# Side-chain swaps in a minibinder against an Immunity protein 35 domain

The target is an Immunity protein 35 domain-containing protein from Actinomycetes.

Target sequence, possibly a single domain of the protein: MGEPAIIVQTHEELSALIDRVSTRSATQPYPSLVEVSIAEDPYGFPTVNAGIGAEKGYVRISGMDELRATQGTPDATGVRVYDFQGHETLIPASYEVPLDTVRAVLAAYLDHGGLIPADFPHLREVTEA

Starting minibinder: QKLIIYVYSSGSRPSKIQSPEVYAMKFERVAEYIKSPRNREIFKKLLKELFELLERLKKTEDEKEFMEIFEEIYEVIEELSDLAKRIFPKFHLF

A model of the two together, with the target as the first chain:
């Protein structure tokens, strides 16, 4: 059982970690979902979760007064399943984007110190039951 | 800037998705947003109870007592979550 917390400081380290998770996800019944935080403030808001599949993934951002997620195909219906600590986590299929989009969102999170601009491409406010 | 990324083992399945320590730490951050002194006092009292239960959990060696304390911890977490949602209607802890 490996250490769950991994520190990345550069886009190269981030991309390499995403690649490792993506490769592992390809060998699992469902792709992995990871939690992302700023090391200096790991329990602050917003909370960022990223699903990292072999070819697709998603990013979900939640906090005191926001809920945003990546938006791929607007007319996609149904759900996708991700693995979070051995639990099946359902997300709307519309959240899924190409993995390169997930890389871009997480790179922006790194660059902006844990803040992702309100007008970041592919991210939209969403409503969940 | 440094990111911490939590990657969990695919074969692991804890009984609760988030550890009670993570809840406690995040609720400490929620308390910083509460403007009402009365609401903040009520919230902090529950949060103190949570931390006290976590300390008891670390010290217990009896399996039955451990499970009882664990269940009580998640009851307090639910109370904190309910109060936070009442104070911040658009709040999403995770």

All structures and binding effects described here are computed, not measured.

## 1. Ser10Ile + Tyr74Leu

This mutant is predicted to be very harmful relative to the starting design, which remains the template. Binder loop residue Ser10 only grazes target Arg24, Asp83 and Gly86, and Tyr74, in the binder's third helix, has no lasting target contact. The mutant cannot be placed reliably on the target, so contacts offer no explanation.

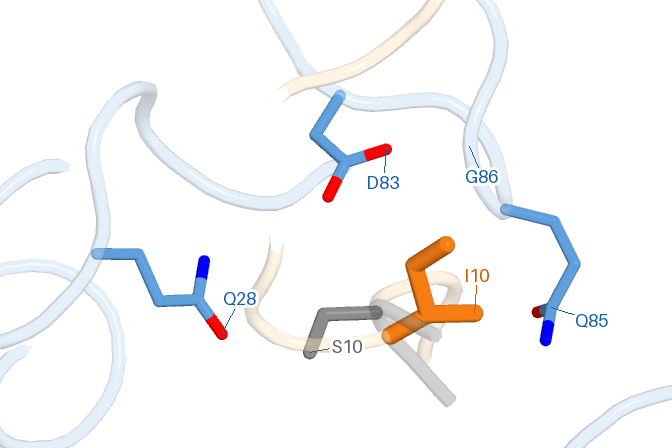
Ser10Ile, with the old side chain in gray, the new one in orange, and target Gln28, Asp83, Gln85 and Gly86 in blue. Here and below, any dashes link polar atoms that lie close in one sampled model; the discussion ignores those that don't recur across predictions.

## 2. Val7Asp + Met25Lys

The pair is expected to enhance affinity and becomes the template. On the binder's strand, Val7 rests against target Val21 and Val34; Asp7 forms a salt bridge with target Arg24 and a backbone hydrogen bond with Pro4. In the binder's first helix, Lys25 lies against target Tyr43 as methionine does. The new charge pair plausibly explains the gain, though neither swap is tested alone.

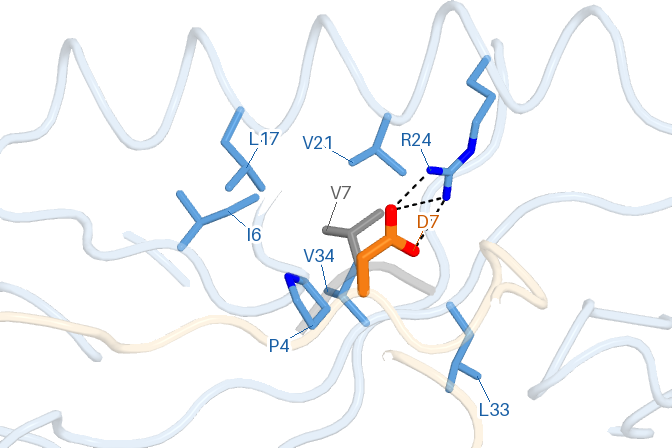
Val7Asp among target Pro4, Val21, Arg24 and Val34.

## 3. Phe70Met + Glu71Asp + Tyr74Val

This mutant comes out behind in the prediction and is dropped. In the template's third helix, Phe70 touches target Gln85, Glu71 hydrogen-bonds to target His87, and Tyr74 now meets target Phe84. None of the replacements holds a steady contact, suggesting that these smaller side chains fall short of the target's loop.

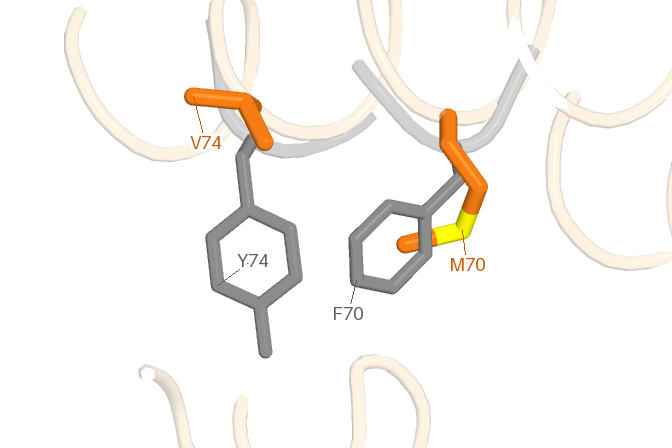
Phe70Met and Tyr74Val, with the old binder overlaid on the new pose and no target residue near enough to draw.

## 4. Ile4Ser + Tyr23Asn

These swaps are expected to reduce affinity, so the template stands. Binder Ile4 spreads across target Ala5, Ile7, Ser37 and Ala39; serine retains only the Ala39 contact and the backbone bond to Ser37. In the binder's first helix, Asn23 loses tyrosine's hydrogen bond to target Glu35 and its contact with Phe84. Reduced burial at either site could be responsible.

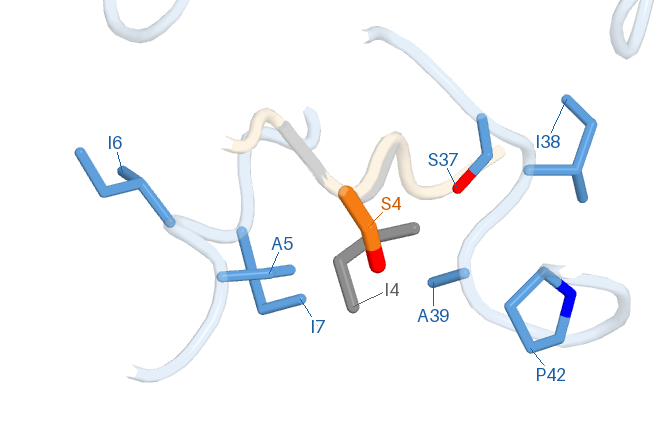
Ile4Ser facing target Ala5, Ile7, Ser37 and Ala39.

## 5. Ser10Ile + Lys16Arg

The combination is predicted to be helpful and is carried forward. Binder Ser10 has no stable partner, whereas Ile10 hydrogen-bonds through its backbone to target Gln85. In the binder's first helix, Arg16 bonds to the backbone of that same glutamine, which Lys16 only brushes. A better-anchored target loop may explain the gain. Ser10Ile also appears in mutant 1, so the surrounding sequence seems to matter.

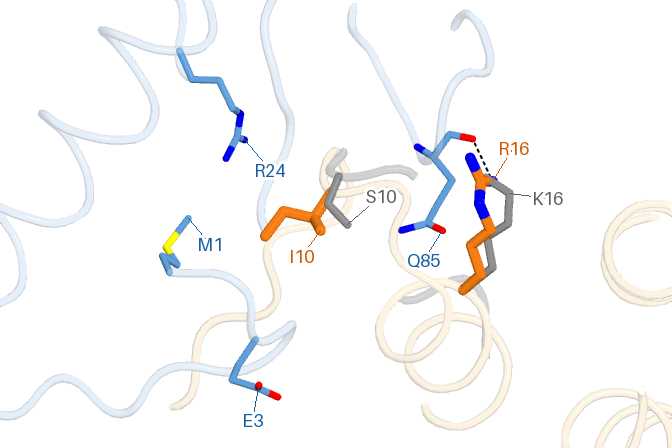
Ser10Ile and Lys16Arg near target Met1, Glu3, Arg24 and Gln85.

## 6. Leu3Ile + Gly11Lys

This mutant is predicted to be harmless but no better, and the template stays. On the binder's strand, Ile3 keeps leucine's backbone bond to target Val8 and its contacts with Val36, Tyr109 and Leu110. Binder Lys11 adds a salt bridge to target Asp83 where glycine has no partner, but binder Ser9 lets go of target Ser32. The gains and losses may cancel.

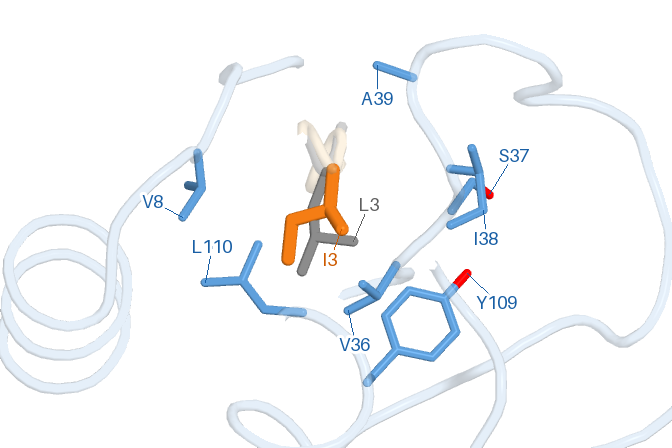
Leu3Ile among target Val8, Val36, Tyr109 and Leu110.

## 7. Ser9Gly + Lys90Tyr

The pair is predicted to be harmful and is not kept. Binder Ser9 hydrogen-bonds to target Arg24 and Ser32, while glycine, lacking a hydroxyl, makes only glancing contacts. In the binder's tail, Tyr90 keeps lysine's contact with target Asp65 and adds Glu66, but binder Val30 and Phe91 part from target Met64. Either region could account for the loss.

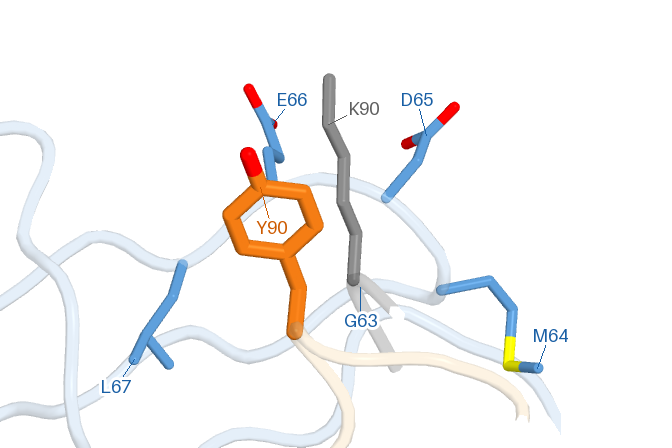
Lys90Tyr beside target Met64, Asp65, Glu66 and Leu67.

## 8. Leu3Ile + Tyr33Lys + Lys90Tyr

The prediction puts this mutant behind the template, and it is set aside. Binder Ile3 gains packing with target Val8 but loses Val36. Binder Lys33 and Tyr90 keep their predecessors' target partners, Met64 and Asp65. Binder Tyr8 loses hydrogen bonds to target Leu33 and Glu35, hinting at a poorer fit just beyond the strand.

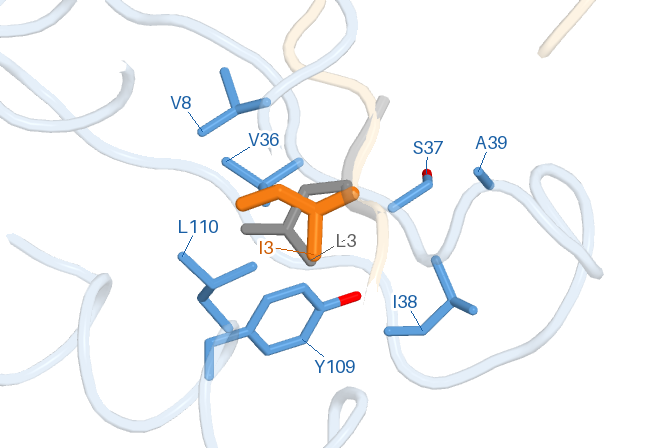
Leu3Ile with target Val8, Val36, Ile38, Tyr109 and Leu110.

## 9. Leu3Ile + Lys90Tyr

These swaps are expected to reduce affinity even with binder Tyr33 intact, and the template is unchanged. Binder Tyr90 reaches beyond target Asp65 to Glu66 and Leu67. However, binder Ile3 again misses target Val36, and binder Tyr8 loses the same hydrogen bonds. Extra tail contacts apparently do not compensate.

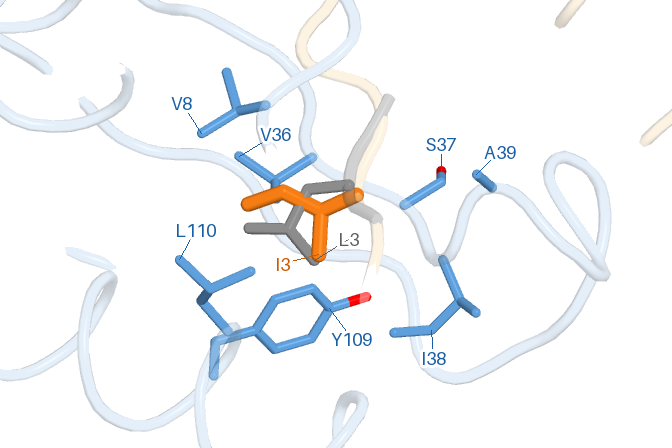
Leu3Ile alongside target Val8, Val36, Tyr109 and Leu110.

## 10. Ser9Gly + Lys48Asn

This mutant is predicted to be harmful and is discarded. Binder position 48, in the second helix, has no steady target contact with either side chain. Gly9 again gives up serine's bonds to target Arg24 and Ser32, and its neighbor Tyr8 loses backbone bonds to target Leu33 and Gln85. Glycine is the likelier cause, perhaps by loosening the loop, although it is not tested alone.

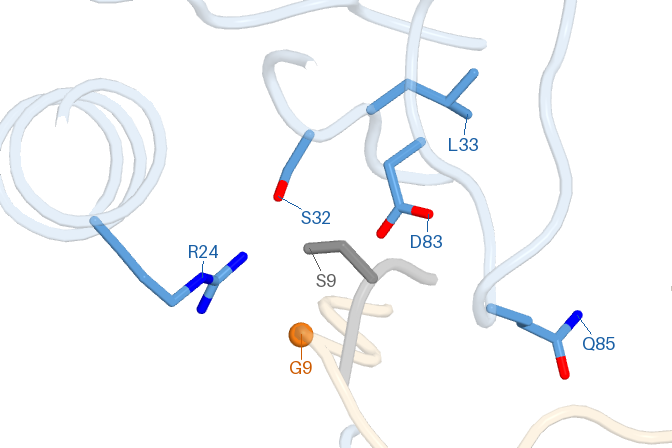
Ser9Gly near target Arg24, Ser32, Leu33, Asp83 and Gln85.

## 11. Ser9Gly + Arg29Lys + Lys90Tyr

The trio comes out far behind in the prediction and is dropped. In the binder's first helix, Lys29 preserves arginine's salt bridge to target Asp41 and its contact with Phe45. Gly9 again lacks serine's hydrogen bonds, and Tyr90 only skims the target around Asp65. Weakening both the loop and the tail may explain the size of the loss.

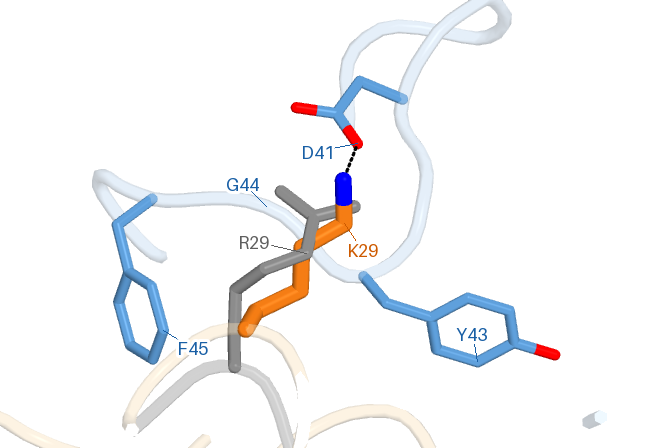
Arg29Lys facing target Asp41, Tyr43, Gly44 and Phe45.

## 12. Tyr8His + Lys90Arg

The pair is expected to reduce affinity, leaving the template in place. In the binder's loop, His8 keeps tyrosine's hydrogen bonding to target Leu33, Glu35 and Gln85, while Arg90 in the tail gains a salt bridge to target Asp65. These contacts do not explain the result. The cost may lie nearby, where binder Asp7, Ser9 and Ile10 lose contacts with target Val34, Asp83 and Gln85, respectively.

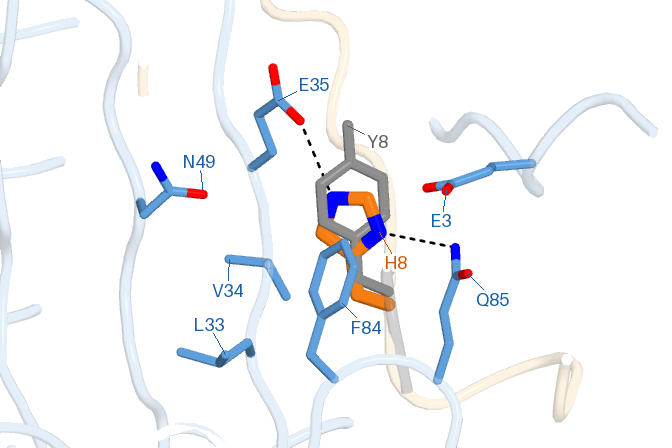
Tyr8His among target Leu33, Val34, Glu35, Phe84 and Gln85.

## 13. Gly11Lys + Pro14Glu + Tyr74Leu

This mutant comes out ahead in the prediction and becomes the template. Unlike glycine, binder Lys11 pairs with target Asp83 and lies against Gln85, this time with binder Ser9 still engaged. Binder Leu74 keeps tyrosine's contact with target Phe84 and adds His87. Glu14 replaces a proline with no stable partner and only brushes target Met1 and Glu3.

Fuller coverage of the target from Asp83 to His87 is a plausible reason for the gain. Both swaps from mutant 1 now sit in the template, a reminder that an outcome on one background need not hold on another.

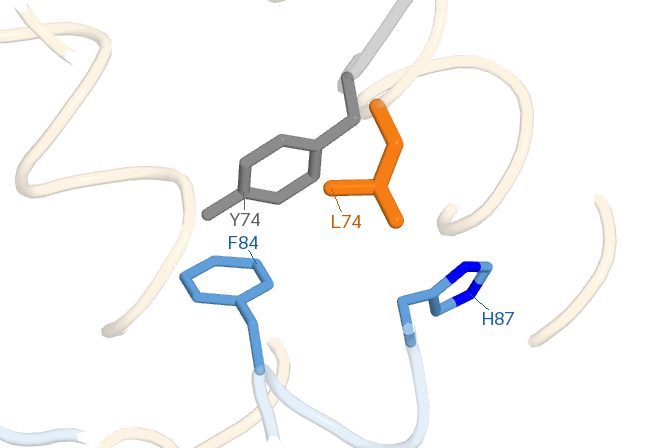
Tyr74Leu beside target Phe84 and His87.

## 14. Leu3Arg + Arg29Pro

These swaps are predicted to be severely harmful and are not adopted. Binder Leu3 nestles among target Val36, Ile38, Tyr109 and Leu110, whereas arginine finds no lasting contact. Pro29 forfeits the salt bridge to target Asp41, and the binder shifts position. A charge at a hydrophobic site and a proline within a helix are both credible causes.

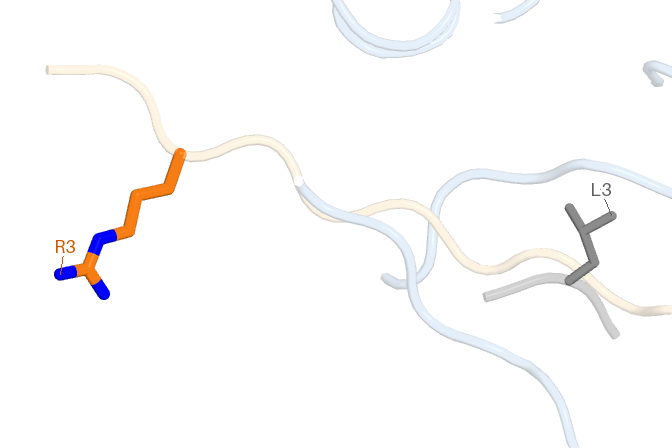
Leu3Arg, with the old binder superimposed on the new pose and no target residue within drawing range.

## 15. Tyr8Phe + Lys11Asn

This mutant is expected to reduce affinity, so the template stays. Binder Phe8 retains the backbone bonds and still lies against target Glu35 and Phe84, but has no hydroxyl to bond with Glu35. Neutral Asn11 loses the salt bridge to target Asp83. Each swap removes a partner for an acidic target residue, which probably underlies the loss.

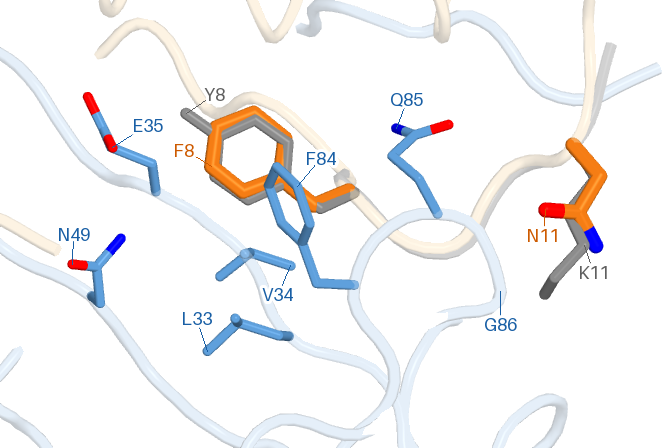
Tyr8Phe and Lys11Asn near target Leu33, Glu35, Phe84, Gln85 and Gly86.

## 16. Lys26Ala + Leu74Trp

The pair falls far behind in the prediction and is discarded. From the binder's first helix, Lys26 forms a salt bridge with target Glu35 and hydrogen bonds to Thr47 and the Gly44 backbone, which alanine's methyl group cannot do. Tryptophan might also crowd the place binder Leu74 occupies beside target Phe84 and His87. No dependable complex emerges, so both ideas remain conjecture.

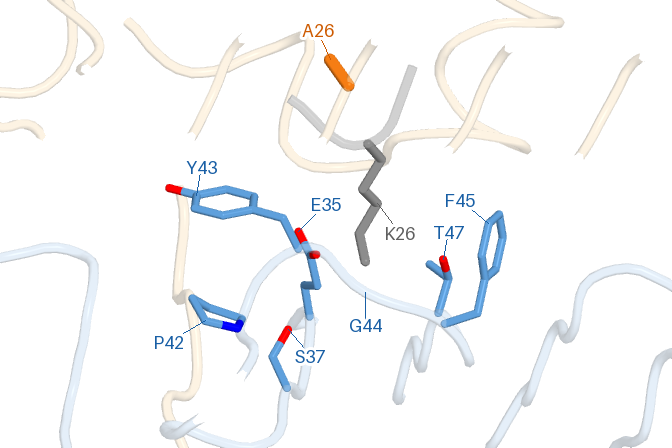
Lys26Ala facing target Glu35, Tyr43, Gly44 and Thr47.

## 17. Phe70Tyr + Glu71Leu

These third-helix swaps are predicted to be harmful and are left out. Binder Tyr70 exchanges phenylalanine's packing against target Gln85 for a hydrogen bond. Glu71 has no steady partner in this template, and Leu71 hardly reaches target His87. Binder Tyr8 also loses a bond to target Gln85, so the added hydroxyl may disturb an existing arrangement.

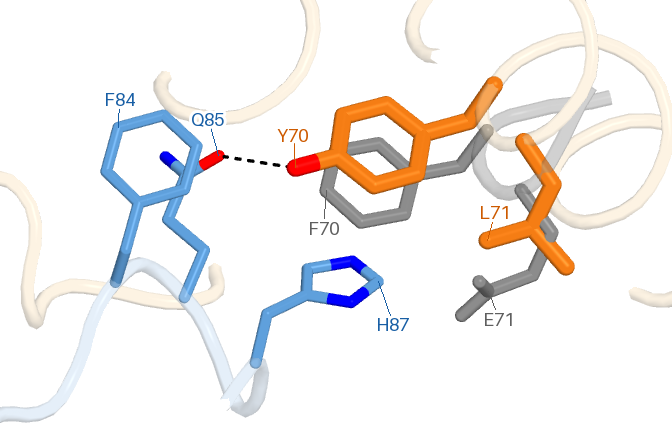
Phe70Tyr and Glu71Leu beside target Phe84, Gln85 and His87.

## 18. Tyr6Glu + Lys11Arg

This mutant is expected to reduce affinity sharply and is dropped. Binder Arg11 preserves the salt bridge to target Asp83. On the strand, Glu6 keeps the backbone bond to target Glu35 but loses the ring's packing against Ala5 and Glu35, and binder Ile4 sheds much of its packing too. Replacing an aromatic ring with an acid next to another acid is the likelier problem.

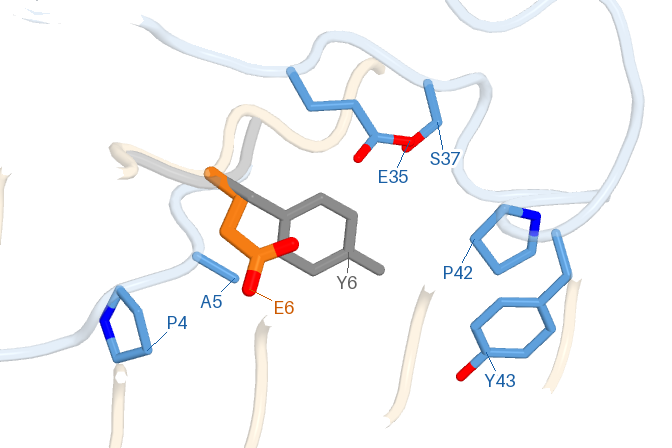
Tyr6Glu among target Pro4, Ala5, Glu35 and Ser37.

## 19. Gln18Met + Lys25Tyr + Phe88Tyr

The combination is predicted to be very harmful, and the template stands. Binder Gln18 only grazes target Pro4 and Ala5, whereas Met18 settles against Phe84. Binder Tyr25 still meets target Tyr43, and Tyr88 keeps target Met64 while adding Asp65. Binder Ile4, Tyr8 and Ser9 lose some contact, but these changes do not readily explain so large a drop.

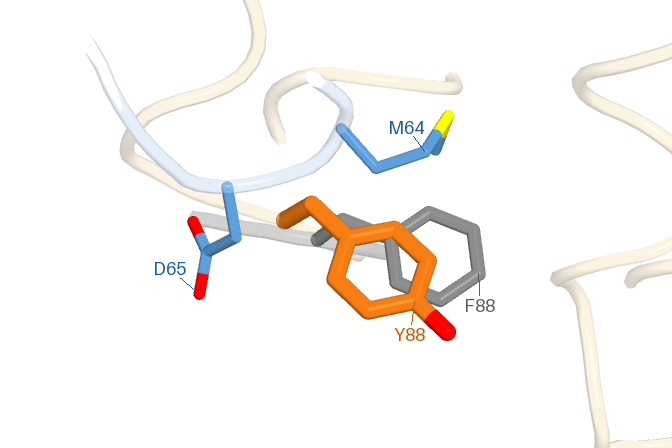
Phe88Tyr near target Met64 and Asp65, with the old binder overlaid on the new pose.

## The final design and what the target favors

Mutant 13 is the best design overall, with a confidently modelled interface, and comes out far ahead of the start in the prediction. It carries Val7Asp + Ser10Ile + Gly11Lys + Pro14Glu + Lys16Arg + Met25Lys + Tyr74Leu.

Final sequence: QKLIIYDYSIKSRESRIQSPEVYAKKFERVAEYIKSPRNREIFKKLLKELFELLERLKKTEDEKEFMEIFEEILEVIEELSDLAKRIFPKFHLF

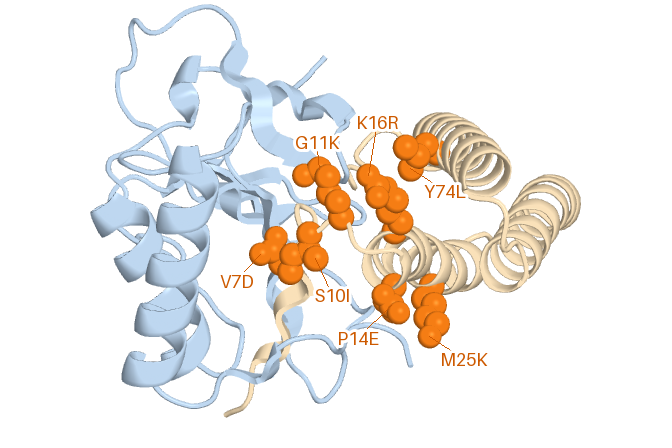
The final complex, with the target in pale blue, the binder in pale orange and side chains that differ from the start as orange spheres.

Because the swaps come in groups, preferences at single positions are inferences. The predictions favor a binder strand that bonds through its backbone to target Ile6 and Val8 on one side and Glu35 and Ser37 on the other. Its side chains are best kept hydrophobic at Leu3, Ile4 and Ile5, and aromatic at Tyr6.

From there into the loop, they favor matched polar groups: an acid at binder position 7 for target Arg24, tyrosine at 8 for target Glu35, serine at 9 for target Arg24 and Ser32, and a positive charge at 11 for target Asp83. On the binder's helices, the favored design uses basic Lys26 and Arg29 to meet target Glu35 and Asp41, and nonpolar Phe70 and Leu74 to cover target Phe84, Gln85 and His87. Binder Tyr23 also rests on target Phe84, while binder Tyr33, Phe88 and Phe91 gather around target Met64.

The predictions disfavor mutants that put charge at binder position 3 or 6, a small polar residue at 4, glycine at 9, alanine at 26 or proline at 29. Every mutant replacing binder Lys90 also falls behind, even when the new side chain touches more of the target.